# Substitutions in a nanobody against an Emticicia immunity protein 30 domain

The starting design was a nanobody (VHH) that sat across a mostly helical face of its target, an immunity protein 30 domain-containing protein from an unclassified Emticicia. All structures here were generated by a model, and every effect on binding was predicted from those interfaces, not measured.

Target sequence, possibly one domain of the protein: MNPQLNKESIINARQLTNDQDYQVFEEIAQLSNQGTLTIEDFDTICHGFYDDSEDFDFLSEGLSECLNRIMEGYPIETYVEKLVDAIEIFNDHAIMSYGFILSQWFIDEEKRTILSGLINRKSEETKEIFRRVLNEQIAFYNNYDGLGYMAGSANKLLQGIK

Starting nanobody: QVQLVETGGGLVQAGGSLRLSCATSGFISAFSIAGWYRQAPGKERELVASILGSGSAYYADSVKGRFTISRDNAKNTISLEMNSLKPDDTAVYYCNIVDEYYKEPYNWGQGTQVTVSS

Co-folded model of the target and the binder:
Amino acid sequence: MNPQLNKESIINARQLTNDQDYQVFEEIAQLSNQGTLTIEDFDTICHGFYDDSEDFDFLSEGLSECLNRIMEGYPIETYVEKLVDAIEIFNDHAIMSYGFILSQWFIDEEKRTILSGLINRKSEETKEIFRRVLNEQIAFYNNYDGLGYMAGSANKLLQGIK
Amino acid sequence: QVQLVETGGGLVQAGGSLRLSCATSGFISAFSIAGWYRQAPGKERELVASILGSGSAYYADSVKGRFTISRDNAKNTISLEMNSLKPDDTAVYYCNIVDEYYKEPYNWGQGTQVTVSS
């Protein structure tokens, strides 16, 4: 783990209520831009997601870019495996964020197959978290004109979890 | 509230091509879903194509292989390249963006008319 990363500092700052909070994530962005973050830092970065953040867009954009940069050069399956394994980190303060991240992958049939295979290796307790995430995604997409295909994609993944 | 301006429509003969463009007034986030929709007279609005922040694209079966969606987050634009156009593609085309976090109702733009003559 990068010695400049601090999980407790990230957790304490993710609500983004003052300038010091923003500085925590700006420093993470600097580390990411320098190429000094590695796959061993993935889980620590995930602790930064927070559905009730006062600046959700700033937080989610920066952290997502950071995860993408960490995983650059790895096979897609490795990235999906890290995301599946990380669900416990998001539960339950960032379940909405996790669902939105997952949607980037479950829209594609091939990636959906990889996801279901990895999820099905998990405990029943963890599978139940995935079922909740997917049910919330289905409900979300059904509220928007023209997004039924996203709800359908989420349901296909949900039906694949056994 | 995001404002959307569609351009690039027009009259074209079957087999022709058009490129639609959508300028947005707002920020396109990592959790945004951008899409092109169309509505022909007497029909419901339907999704034509969408693209996620990851670059993953979805296409309706009726346009797959003929249409290409793209987004440029730095320029706040969403484009639809339409090739091998058919009379059945005649419709008003709309772009739209869903911000999955804010969950606000979309305000549809005026759209751009595409008319494909045989």

Numbering is sequential along each chain and follows no antibody scheme. In CDR1, binder F31 lay against target F56, S60, F100 and I101, and binder I33 against target Y141 and M150. CDR2 covered target Q104, I107 and Y149, while CDR3 stretched from target F56 and D57 to F140 and Y144. The framework joined in too, with binder R45 forming a salt bridge to target D145.

Each variant was made from the baseline, meaning the best design so far, and compared with it.

## F to T at position 27 and Y to D at position 58

Binder F27 in CDR1 had rested on target E61, and Y58 in CDR2 on target I107 and Y149. With both replaced, the variant was predicted to bind far worse. It had no reliable pose, so new contacts could not be read. Losing two aromatic surfaces was a plausible cause, but their shares could not be separated.

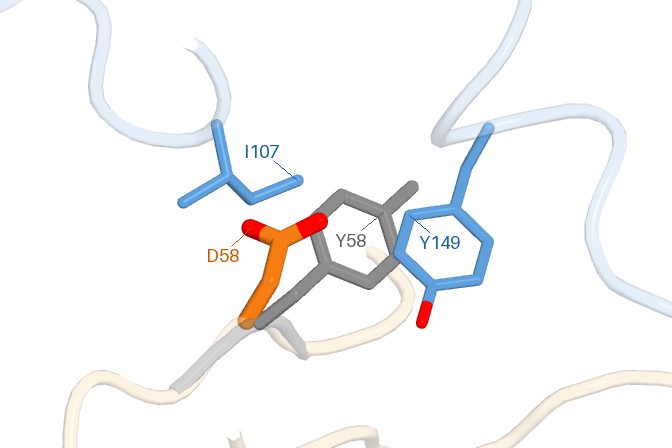
Y to D at position 58, laid onto the earlier pose, with the old side chain gray, the new one orange and target I107 and Y149 blue. In every panel, a dashed line is a polar contact in that particular model; the description keeps to bonds found in a majority of the models.

## F to P at position 31

Binder F31 had occupied the patch formed by target F56, S60, F100 and I101. Proline made a far poorer predicted binder, which could not be placed with confidence. It probably left that hydrophobic patch uncovered, and may also have distorted the CDR1 backbone.

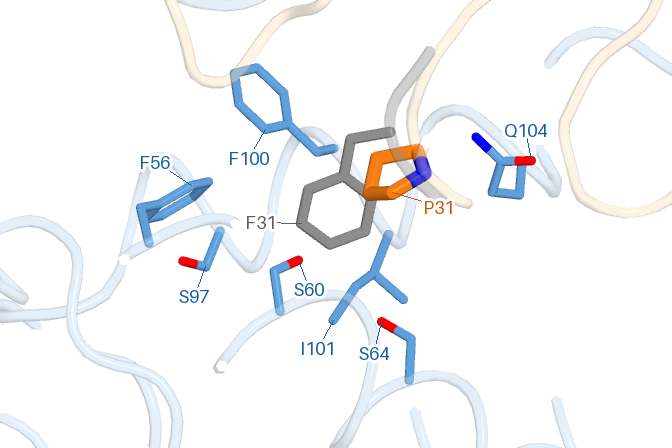
F to P at position 31, with target residues including F56, S60, F100 and I101.

## Y to N at position 58

This substitution changed only binder Y58, the ring lying on target I107 and Y149. Predicted binding was far worse, and no dependable pose emerged. A short polar amide was presumably a poor replacement for a broad ring against two largely nonpolar side chains.

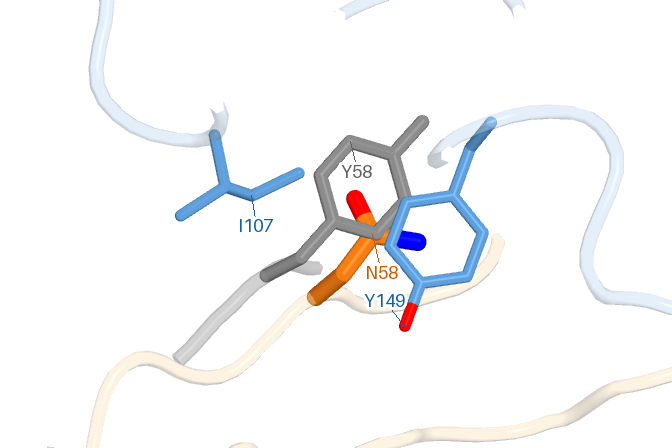
Y to N at position 58, beside target I107 and Y149.

## F to I at position 31 and V to I at position 98

Binder F31 had covered the target's F56 and F100 patch, while V98 in CDR3 had touched target F140, Y144 and L147. The pair was predicted to bind worse.

I31 only grazed target S60, S64 and Q104, and I98 kept just L147. Binder I33 gained target L147, but the backbone of binder A30 lost its hydrogen bond to target E61. Both sites stayed hydrophobic, which suggested that shape mattered, though neither substitution was tested alone.

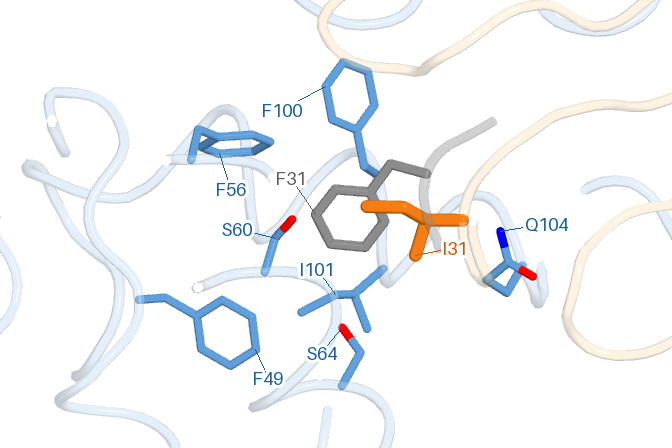
F to I at position 31, with target residues including F56, S60, S64, F100 and Q104.

## Y to F at position 101

Binder Y101 in CDR3 had leaned on target F56 and M96. Removing its hydroxyl left predicted binding about the same, and the baseline was kept. F101 touched target F56, D57, S60 and F100, so the ring seemed able to find comparable packing without the hydroxyl.

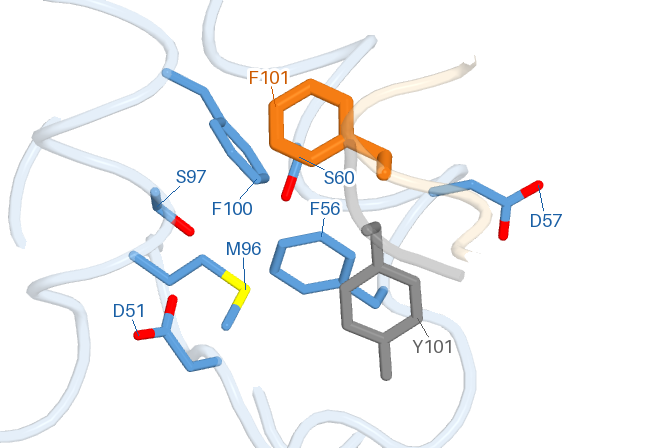
Y to F at position 101, with target residues including F56, D57, M96 and F100.

## Y to I at position 101

Here the same tyrosine, next to target F56 and M96, gave way to a branched aliphatic side chain. The result was a poorer predicted binder. I101 retained only F56, probably because it lacked the ring's reach and flat face.

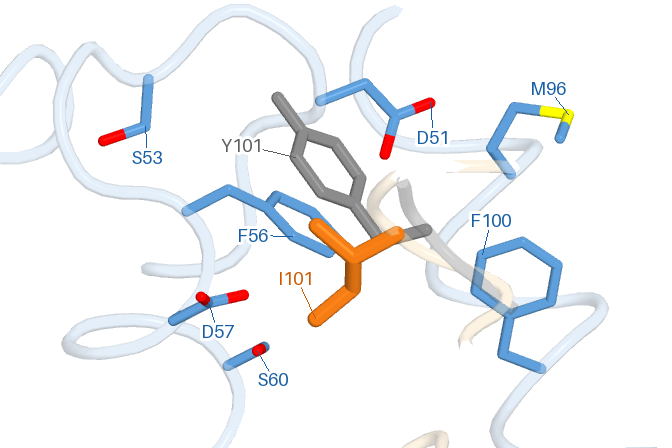
Y to I at position 101, with target residues including F56 and M96.

## Y to T at position 58

Threonine replaced the binder ring that had spanned target I107 and Y149. This variant was predicted to bind worse. T58 hardly reached I107, and the hydrogen bond from binder A30 to target E61 disappeared. As with asparagine, the side chain was likely too small to cover the site.

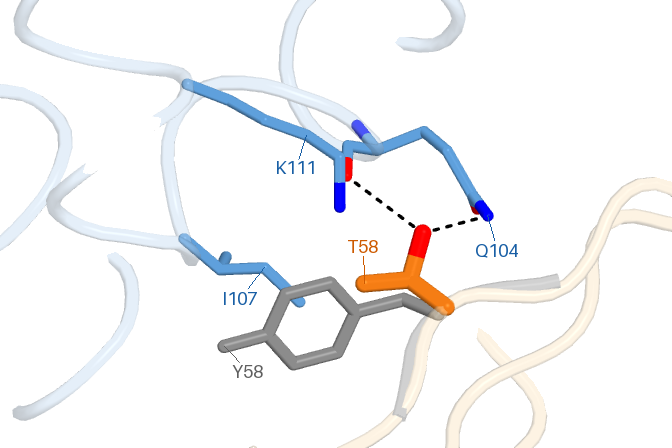
Y to T at position 58, with the old binder laid onto the new pose near target Q104, I107 and K111.

## E to L at position 104

Binder E104 in CDR3 had only brushed target Y144. Leucine gave a poorer predicted binder, although it brushed Y144 in much the same way. Elsewhere, binder G53 lost its backbone hydrogen bond to target Q104. The local contacts did not explain the result.

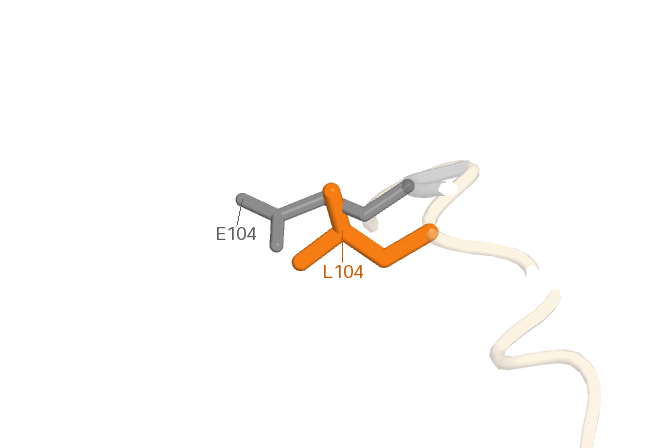
E to L at binder position 104, with no target residue near enough to draw.

## I to V at position 33

Binder I33 had nestled against target Y141 and M150. Shortened by one carbon, the design was predicted to bind worse. V33 kept Y141 but lost M150, which binder L52 now touched. The extra reach of isoleucine apparently mattered.

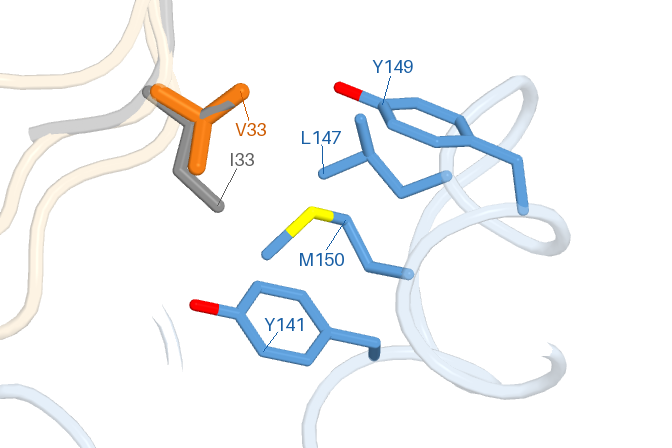
I to V at position 33, with target Y141, L147, Y149 and M150.

## Y to R at position 101

This substitution put a positive charge where binder Y101 had met target F56 and M96. Predicted binding was worse. R101 kept F56 and formed a salt bridge with target D57, but lost M96. The ion pair seemingly did not repay the loss of aromatic packing.

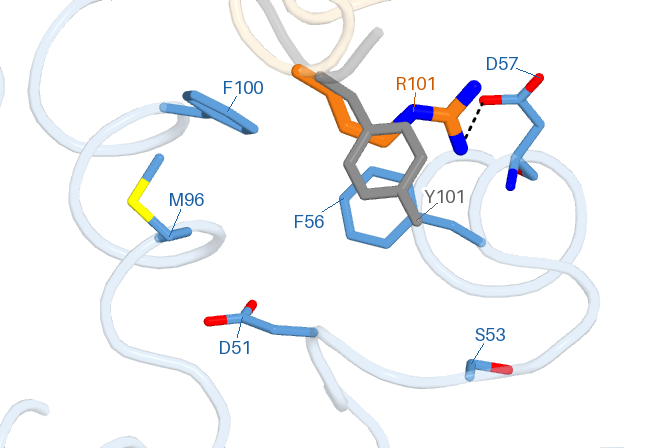
Y to R at position 101, with target residues including F56, D57 and M96.

## S to R at position 54 and Y to R at position 101

Binder S54 had touched target Q104 and hydrogen-bonded to it through both backbone and side chain, while Y101 had contacted target F56 and M96. The double arginine variant was a far poorer predicted binder, with no trustworthy pose. Since R101 alone had cost less, R54 probably added harm, perhaps by crowding target Q104.

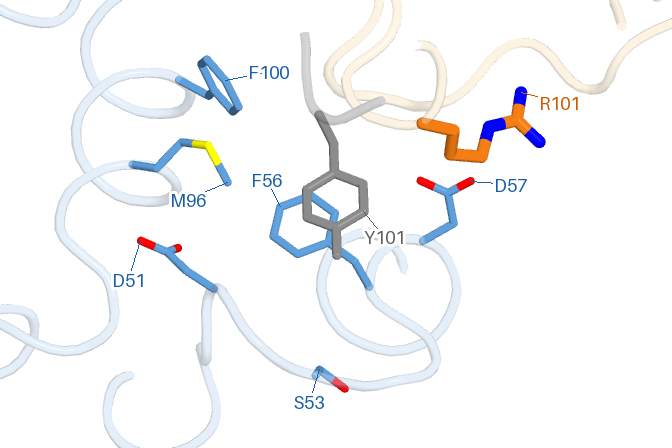
Y to R at position 101, laid onto the earlier pose, with target residues including F56, D57 and M96.

## G to P at position 53 and Y to D at position 101

The backbone of binder G53 had hydrogen-bonded to target Q104, and Y101 had lain on target F56 and M96. Together these substitutions made a poorer predicted binder.

P53 touched Q104 without that bond, and binder S54 lost its hold on Q104 too. D101 kept F56 but brought a negative charge near target D57. Either change could have outweighed the new packing made by binder L47 and Y102.

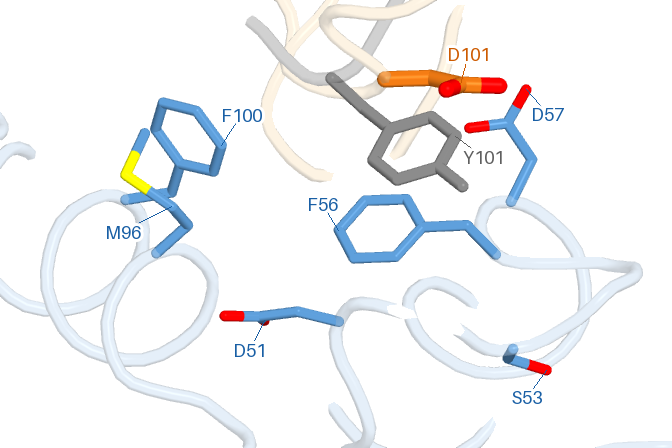
Y to D at position 101, with target residues including F56, D57 and M96.

## P to A at position 105

Binder P105 in CDR3 had made no lasting contact with the target. The alanine variant was predicted to bind better and became the baseline.

A105 settled against target Y144, binder I33 gained target L147, and binder Y101 gained target F100. Binder D99 no longer sat near the like charge of target D57, though G53 lost its bond to target Q104. Removing proline's constraint may have let CDR3 fit more closely.

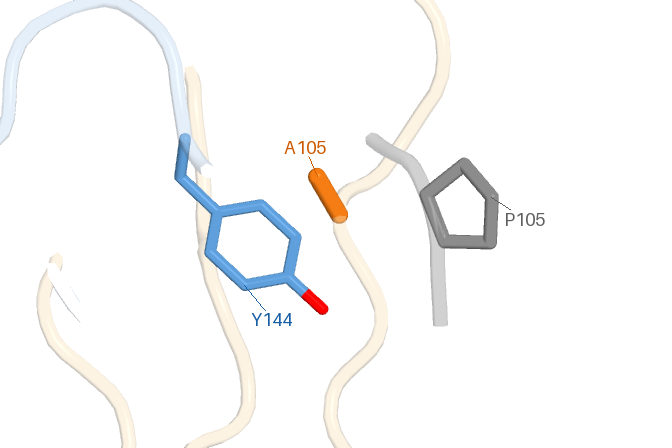
P to A at position 105, beside target Y144.

## S to N at position 54 and S to A at position 56

In the new baseline, binder S54 rested on target Q104, and S56 skimmed target Q104 and I107. This pair yielded a better predicted binder, and both were carried forward with A105.

N54 added a hydrogen bond to Q104, while A56 barely reached that residue. Binder Y58 regained packing on target I107, but hydrogen bonds from binder S50 to target Y149 and binder E100 to target Y141 were lost. Pairing the two amides may have helped, although neither substitution was isolated.

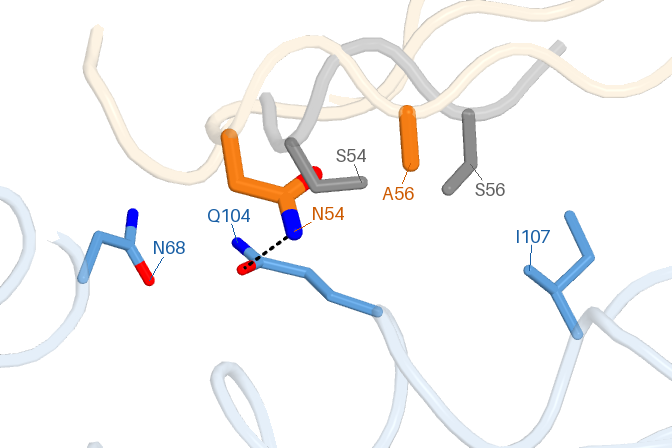
S to N at position 54 and S to A at position 56, with target N68, Q104 and I107.

## L to F at position 52 and E to Y at position 104

Binder L52 had sat on target Q104 and I107, while E104 had only glanced off target Y144. The variant was predicted to bind worse than the baseline.

F52 added target S103 and M150, and Y104 remained marginal. However, binder F31 lost target I101, and I33 lost target Y141 and L147. The larger ring at 52 may have displaced CDR1, but losing E104 had already been unfavorable with leucine and could also have contributed.

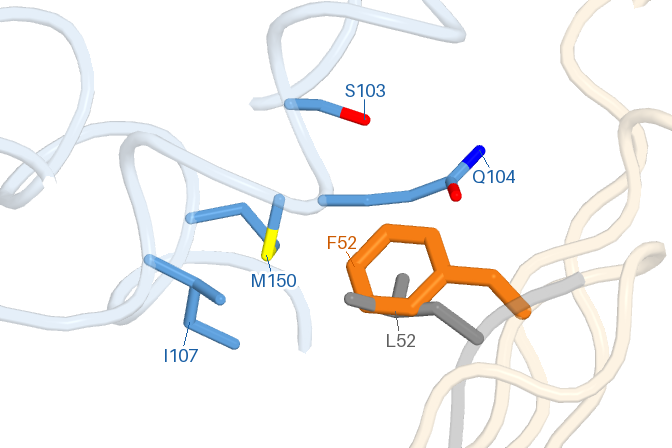
L to F at position 52, with target S103, Q104, I107 and M150.

## A to Y at position 30

Binder A30 in CDR1 had touched only target E61. Tyrosine made a better predicted binder and was kept.

Y30 lay across target E61, S64 and Q104 and hydrogen-bonded to N68. Binder F31 gained target Q104 and binder S50 recovered its bond to target Y149, while N54 lost its bond to Q104. A broad ring with a polar tip likely suited this polar stretch of helix.

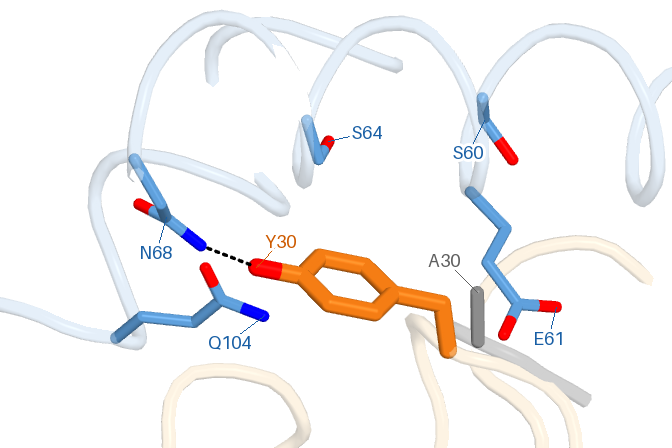
A to Y at position 30, with target S60, E61, S64, N68 and Q104.

## The final design and what the target wants

The best design carried A to Y at position 30, S to N at 54, S to A at 56 and P to A at 105. It was predicted to bind far better than the start, with a confidently modelled interface, although binder D99 was again close to target D57.

Final nanobody: QVQLVETGGGLVQAGGSLRLSCATSGFISYFSIAGWYRQAPGKERELVASILGNGAAYYADSVKGRFTISRDNAKNTISLEMNSLKPDDTAVYYCNIVDEYYKEAYNWGQGTQVTVSS

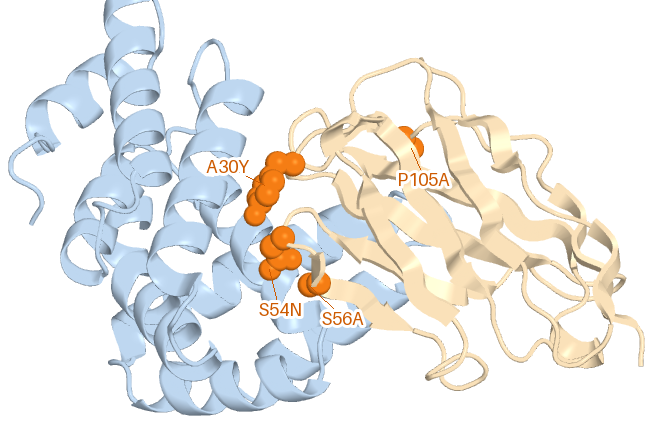
The final complex, with the target pale blue, the binder pale orange and the side chains that differ from the start as orange spheres.

The predictions favored aromatic rings at three binder positions: 31 on the target's F56, F100 and I101 patch, 58 across I107 and Y149, and 101 beside F56, where tyrosine and phenylalanine served about equally. They preferred isoleucine to valine at 33, against target Y141 and M150. Around that core, they favored tyrosine at 30 reaching target N68, alanine over proline at 105 beside target Y144, and the compact pair N54 and A56 near target Q104.

They disfavored replacing those three rings with nonaromatic side chains, even when a salt bridge resulted, and swapping binder E104 for leucine despite its slight contact. Proline at 53 and larger residues at 52, 54 or 98 appeared in poorer predicted binders as P53, F52, R54 and I98, but only alongside other substitutions, so those warnings were less certain.